# Tuning a nanobody against a Dabb family protein

The target was a Dabb family protein from a Euzebyales bacterium, possibly a single domain of it. Its binding site combined a helical surface with a neighbouring strand.

Target sequence: MLWHIVRFRFPPGVDDGDRQALEASLRSLAGRVPTLRFLRVARSLDEPHVTGLLTGFDDAAGLATYRDHPDHLPVASRAGELCREITRLDLVTDDPPDALPPTD

Starting nanobody (VHH): QVQLQESGGGLVQAGGSLRLSCAASGSDFEILVDGWYRQAPGKQRELVAAISSGGSTGYANSVKGRFTISRDNAANTVYLQMNSLKPEDTAVYYCNVLVHLEGQRDRMYWGQGTQVTVSS

Backbone model:
């Protein structure tokens, strides 16, 4: 499994409605991107301006399909517009794809 | 550092065409997404068109079939071909790029904006 983990840091003055809309648009990718095996969006426990994205794929080709997907483009653009900082961590584990809970 | 240079704006009659260009320069970055945004007076800035590094494109409904985004990867230059222009397309147009930098950081850079004015 390839895990694509993203940390979205918003400026303190970001409109919460804009932040919520971005979080909803991230969640909406779960039913649209065929290579996306796992998706969770959640706010950080101890960093109030940070939203986390946890995504899982079979391999690097699956991640590439997600990143190039037409529905991902406006979401990625909006995240770049709203966020002060975006950082990512890509991990590979031996977990089989069917060992994961379904994406909500 | 990433620097963006926009060109191609101006005044055009309704039904006319313009081509906007945005050249990215600098070192130690990978372009993830190129975008064109526009902002009309008294309106919020809106995404007009985007293109991914893999060539996938997206457009606002108001410009579909009239505008085309494209990229020259060798030149790090994105283009917006605007055909069948309408007075409603009057706005300042901004290019931007979402880039991947060292340290696993993604960052958006913006152009200075170029005025597009469509007269009837």

Residues are numbered sequentially along each chain, without an antibody numbering scheme. However reasonable they look, the structures and binding effects described here were computed, not measured.

At the start, the binder's CDR2 loop hydrogen-bonded to target Asp68, while binder Val33 and Leu47 rested on target Leu73 and Pro74, respectively. Framework Arg45 formed a salt bridge with target Glu81, and the CDR3 loop paired its backbone with the target strand at Ile86 and Arg88. Each variant was built on the best design so far, called the current lead, and compared with it.

## 1. S52D and D106N

With S52D and D106N, the variant ranked far lower than the starting design, and no reliable complex emerged. Binder Ser52 had hydrogen-bonded to target Asp68, and binder Asp106 had formed a salt bridge with target Arg88. The first swap probably brought negative charges together, while the second removed an attraction.

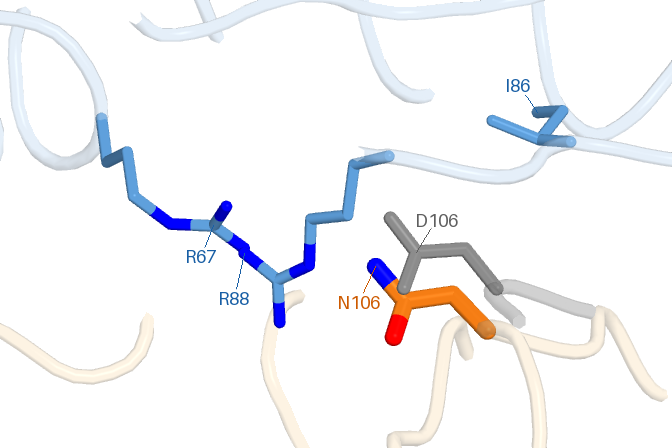
D106N is overlaid on the earlier design's pose, with the old side chain gray, the new one orange and target Arg67, Ile86 and Arg88 blue. Only one of the repeated predictions is pictured each time, with dashes for its possible hydrogen bonds; the text follows the consensus of the predictions, so the two can differ.

## 2. A50D, L98F and R105F

The swaps A50D, L98F and R105F came out far behind in the prediction, leaving the binder's placement uncertain. Binder Ala50 had grazed target Leu73 and Ser77, so aspartate may have buried an unpaired charge. The phenylalanines might also have fitted poorly where Leu98 had met target Ala76 and Arg105 had skirted the strand.

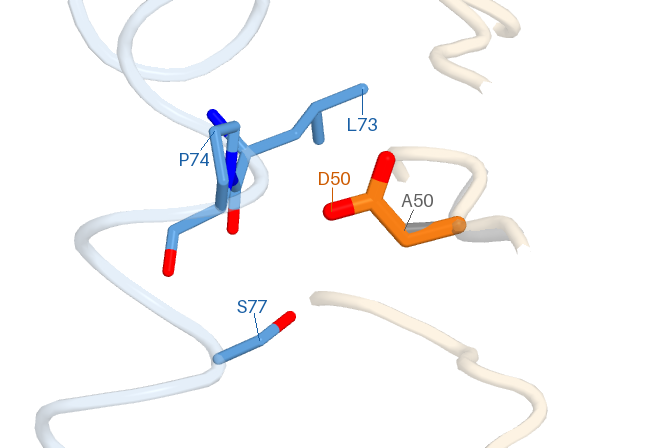
A50D is overlaid on the earlier pose beside target Leu73, Pro74 and Ser77.

## 3. V33F

Predicted affinity fell sharply with V33F alone. This CDR1 valine had leaned on target Leu73, whereas the variant could not be placed with confidence. A rigid aromatic ring was plausibly too bulky to sit comfortably against the helix.

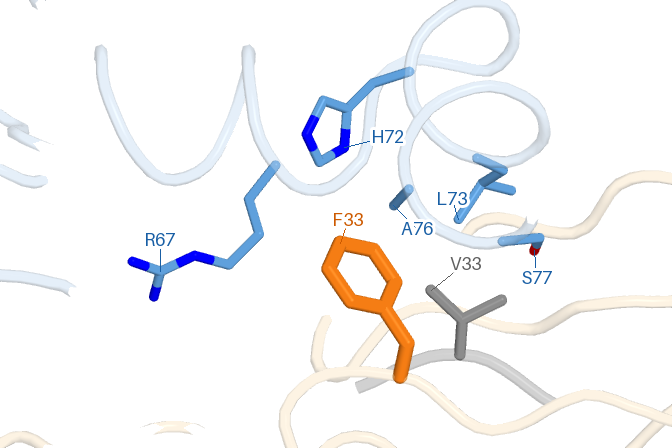
V33F is shown with target residues including Leu73, Ala76 and Ser77.

## 4. R105G

R105G also ranked far lower and gave no dependable pose. Binder Arg105 had only brushed target Ile86 and Thr87, so its contacts did not explain the loss. Glycine may have loosened CDR3 between the residues that paired with the target strand.

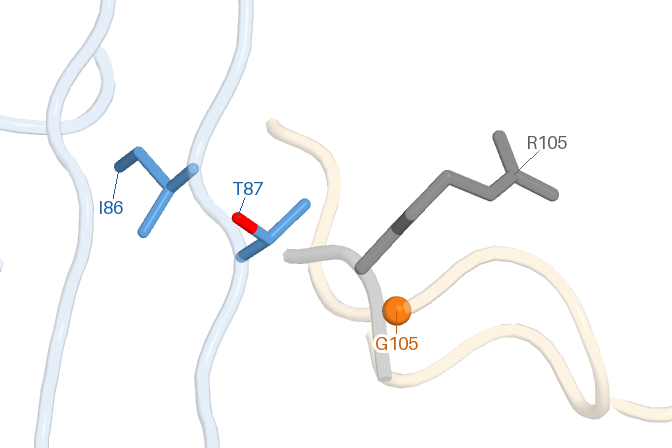
R105G is overlaid on the earlier pose near target Ile86 and Thr87.

## 5. G54T and D106L

The modelled interface deteriorated badly with G54T and D106L, and no convincing pose remained. The backbone of binder Gly54 had hydrogen-bonded to target Asp68, perhaps in a conformation that branched threonine could not easily adopt. Leucine at 106 could not preserve the salt bridge to target Arg88. The starting design remained the current lead.

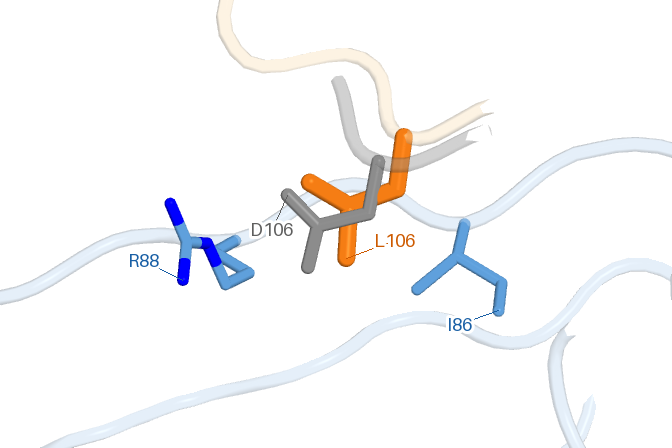
D106L appears beside target Ile86 and Arg88.

## 6. G58Y

With G58Y, predicted affinity rose sharply, and the variant became the current lead. Binder Gly58 had scarcely reached target Leu73, but tyrosine lay against both Leu73 and Pro74. Its ring probably covered a nonpolar patch that glycine had left exposed. Elsewhere, binder Tyr37 gained contact with target Glu81, and binder Ser56 with target Pro70.

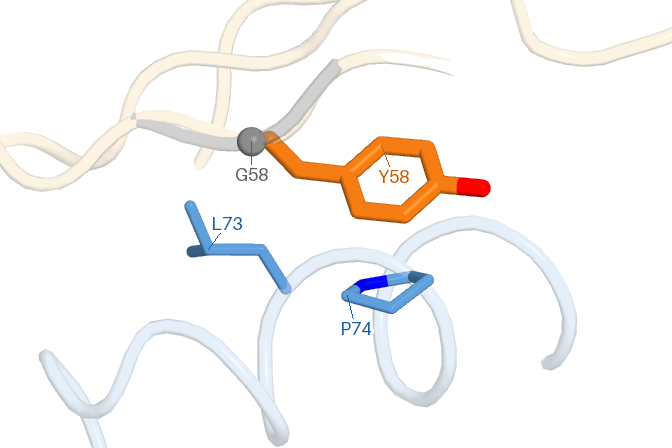
G58Y is shown with target Leu73 and Pro74.

## 7. R105Q and M108Q

Together, R105Q and M108Q ranked far below the current lead. Binder Gln105 touched target Glu85 and Thr87. Met108 had stretched across target Ser77, Gly80 and Glu81, whereas glutamine kept only the Gly80 packing and hydrogen-bonded to the backbone of the others. Packing also disappeared between binder Tyr37 and target Glu81, and between binder Gln104 and target Arg88. Polar groups must shed water to enter an interface, and the new bonds may not have repaid that cost.

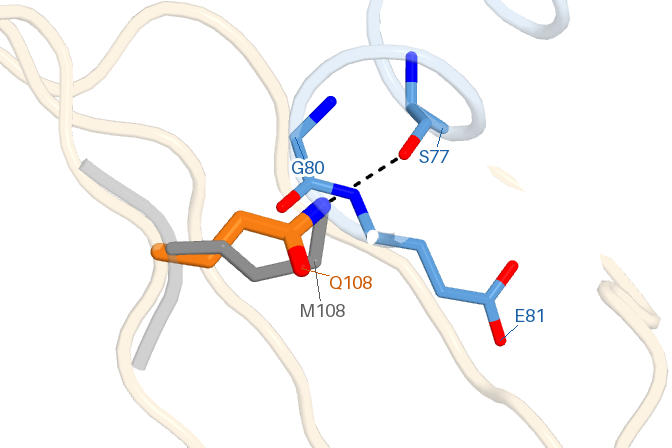
M108Q appears with target Ser77, Gly80 and Glu81.

## 8. Q104N

Q104N left the ranking about level, so the current lead stayed. Like glutamine, asparagine rested against target Arg88 and paired with its backbone. That hydrogen bond used main-chain atoms, which probably explained why a shorter side chain was tolerated.

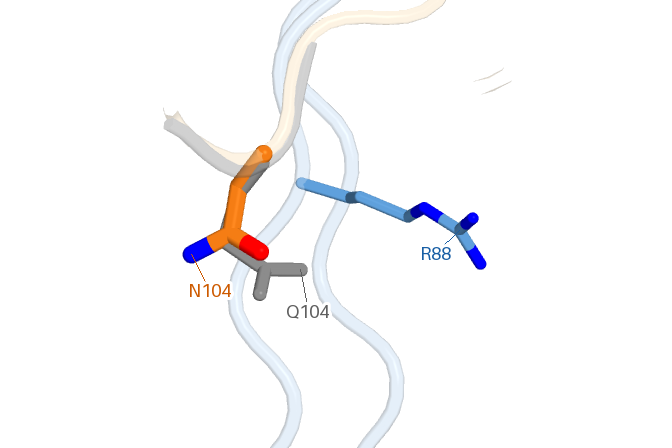
Q104N is shown beside target Arg88.

## 9. G55H, S56Y and L98E

The variant carrying G55H, S56Y and L98E came out far behind in the prediction, without a trustworthy pose. Binder Gly55 had lain near target Asp68, and Ser56 had hydrogen-bonded to it, so the new rings may have crowded CDR2. Glutamate also put a charge where Leu98 had met the target's nonpolar Ala76. These effects could not be separated.

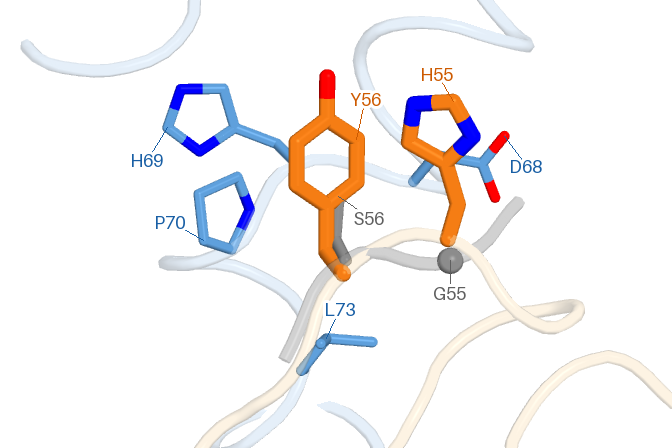
S56Y and G55H appear with target Asp68, His69, Pro70 and Leu73.

## 10. S56I and D106M

Predicted affinity fell with S56I and D106M. Binder Ile56 still touched target Asp68 and Pro70 but lacked serine's hydrogen bonds, and binder Ser52 and Gly54 lost their bonds to Asp68 too. Met106 kept the backbone pairing with target Ile86 but gave up the Arg88 salt bridge. A new hydrogen bond from binder Gln104 to Arg88 apparently did not compensate.

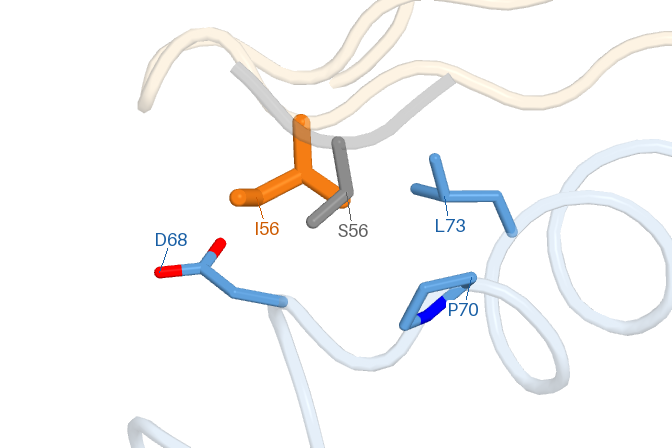
S56I is shown with target Asp68, Pro70 and Leu73.

## 11. V33T, A50P and G54D

After V33T, A50P and G54D, the modelled interface deteriorated severely. Binder Thr33 and Pro50 both settled against target Leu73. Asp54, however, placed a negative charge beside target Asp68, where glycine had offered a backbone hydrogen bond, and binder Ser52 also lost its bond to Asp68. Repulsion was a likely contributor, though it was not isolated.

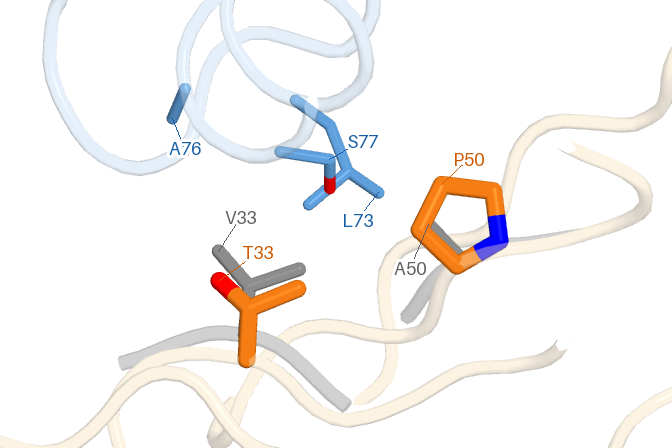
V33T and A50P appear with target Leu73, Ala76 and Ser77.

## 12. S56G, Q104D and M108R

The combination of S56G, Q104D and M108R ranked far lower. Binder Gly56 gave up serine's bonds to target Asp68, while Asp104 preserved the contacts with target Arg88. Arg108 hydrogen-bonded to the backbone of target Ala76 but lost methionine's packing against Ser77 and Glu81. The salt bridge from binder Arg45 to Glu81 also vanished, suggesting that the added arginine disturbed this corner.

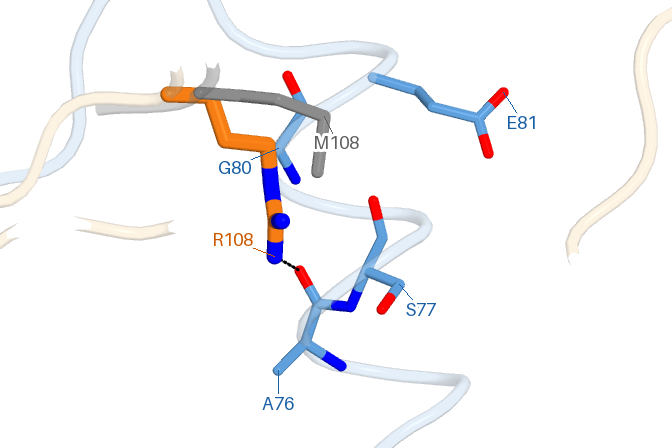
M108R is shown with target Ala76, Ser77, Gly80 and Glu81.

## 13. V33L and S56G

V33L with S56G came out ahead in the prediction, and both swaps joined G58Y in the current lead. In the previous lead, binder Val33 had only skimmed target Leu73, Ala76 and Ser77, but the longer leucine nestled against them all. Binder Tyr37 shifted its hydrogen bond from the backbone of Ser77 to its side chain. Better filling plausibly outweighed the loss of Ser56's bonds to target Asp68 and Leu98's contact with target Ala76, although neither swap was tested alone.

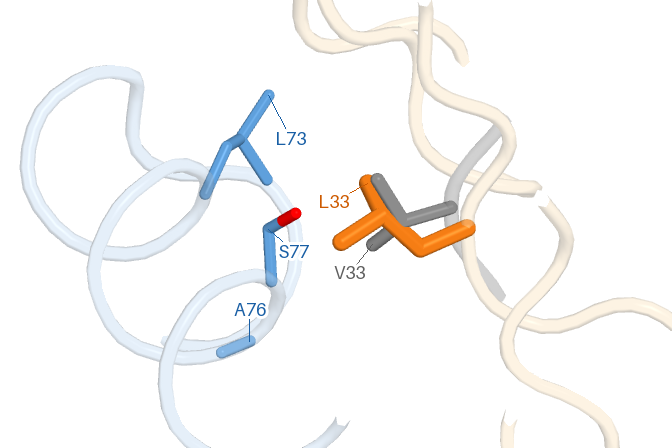
V33L appears beside target Leu73, Ala76 and Ser77.

## 14. S52T, T57W and M108F

With S52T, T57W and M108F, predicted affinity fell. Binder Thr52 kept serine's contacts, and Trp57 hardly engaged the target. Phe108 exchanged packing against target Ser77 and Glu81 for contact with Ala79 and a backbone bond to Arg84. Binder Leu33 also lost its hold on target Leu73 and Ser77, hinting that the added bulk had shifted the fit along the helix.

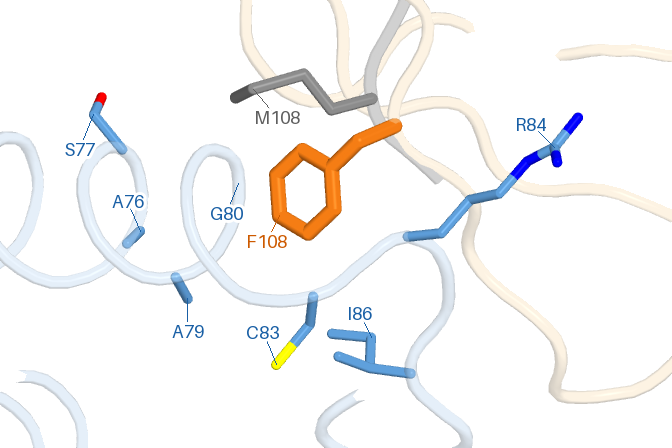
M108F is shown with target residues including Ser77, Ala79, Gly80 and Arg84.

## 15. I31P, Y58F and Q104N

The variant with I31P, Y58F and Q104N ranked higher, and all three swaps entered the current lead. The contacts did not reveal why. Binder Phe58 covered target Leu73 and Pro74 as tyrosine had, Asn104 kept its contacts with target Arg88, and position 31 made no lasting contact before or after. Q104N alone had been neutral, so a stiffer CDR1 or the removal of tyrosine's hydroxyl may have helped.

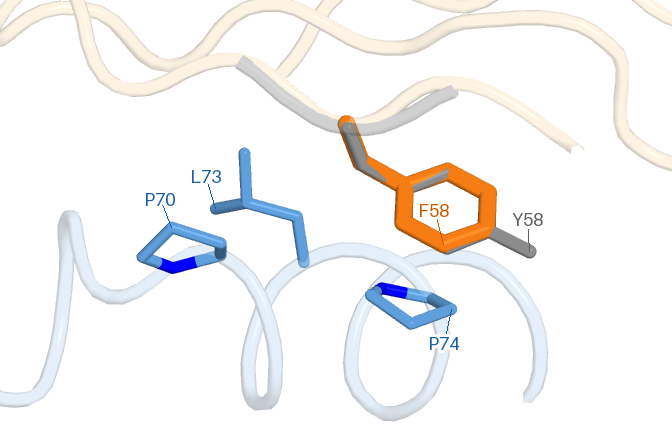
Y58F appears with target Pro70, Leu73 and Pro74.

## 16. L33I, S52R and R105G

The modelled interface deteriorated with L33I, S52R and R105G. Binder Ile33 no longer reached target Ser77. Arg52 hydrogen-bonded to target His72 and the Arg67 backbone instead of Asp68, which also lost its bond from binder Gly54. Gly105 gave up the packing that arginine had by then made against target Thr87. Any of these losses could have mattered.

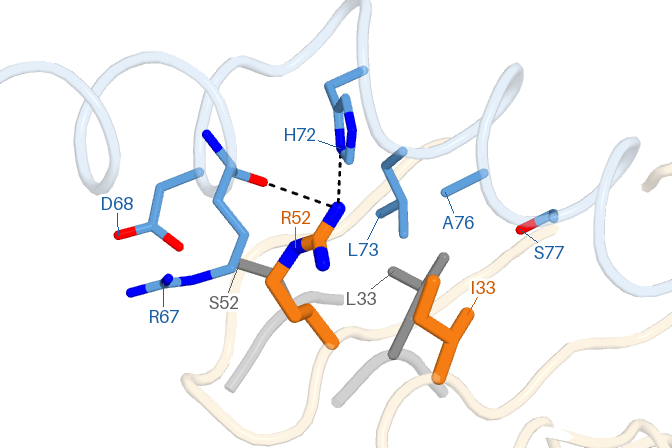
S52R and L33I are shown with target residues including Arg67, Asp68, His72 and Ser77.

## 17. L33F

On its own, L33F came out behind in the prediction. The ring kept contact with target Ala76 and Ser77 but lost Leu73. Binder Ser52 also lost its packing against Leu73, as did binder Met108 against target Glu81. Together with V33F, this suggested that phenylalanine exceeded the useful size at this position.

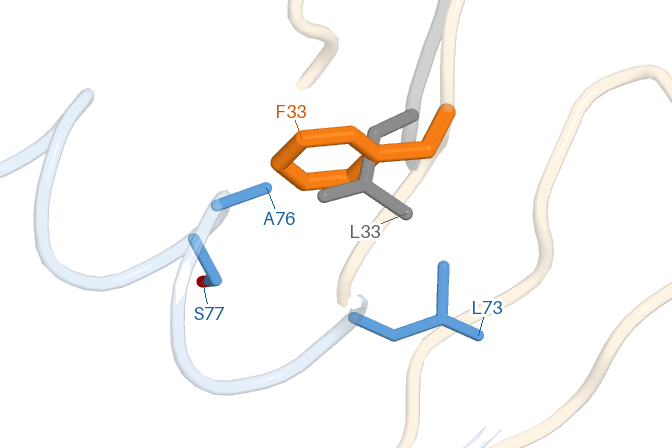
L33F appears with target Leu73, Ala76 and Ser77.

## What the target wanted from a binder

The best design was variant 15, which carried I31P, V33L, S56G, G58F and Q104N relative to the start. It ranked far higher than the starting nanobody, and its interface was predicted with confidence.

Final sequence: QVQLQESGGGLVQAGGSLRLSCAASGSDFEPLLDGWYRQAPGKQRELVAAISSGGGTFYANSVKGRFTISRDNAANTVYLQMNSLKPEDTAVYYCNVLVHLEGNRDRMYWGQGTQVTVSS

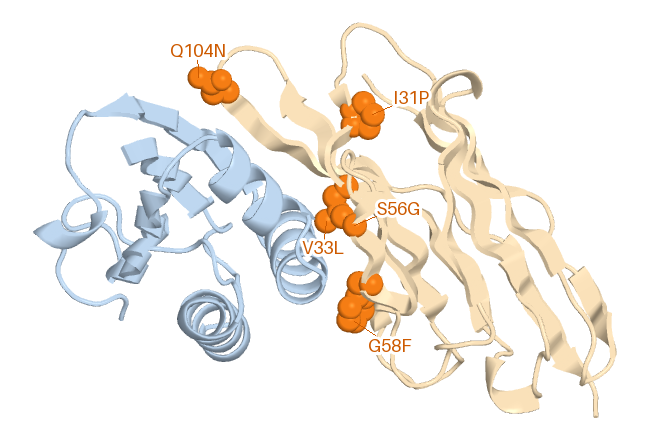
The whole final complex is shown with the target pale blue, the binder pale orange and side chains that differ from the start as orange spheres.

The predictions favored well-fitted nonpolar cover for the target's helical surface. The clearest case was an aromatic ring at binder position 58, over target Leu73 and Pro74. They also favored designs with leucine at 33, spanning target Leu73, Ala76 and Ser77, and flexible methionine at 108, across target Ser77, Gly80 and Glu81.

Around that patch, the favored designs kept their polar anchors. The binder's small Ser52 and Gly54 held target Asp68, while framework Tyr37 and Arg45 engaged target Ser77 and Glu81. Binder positions 104 and 106 paired with the target strand, and His100 and negatively charged Asp106 held target Arg88.

Single swaps argued against phenylalanine at binder position 33 and glycine at 105. With less certainty, because the swaps came in groups, the predictions disfavored acidic or bulky residues facing target Asp68, loss of the charge at binder position 106, and replacement of binder Ala50, Leu98 or Met108.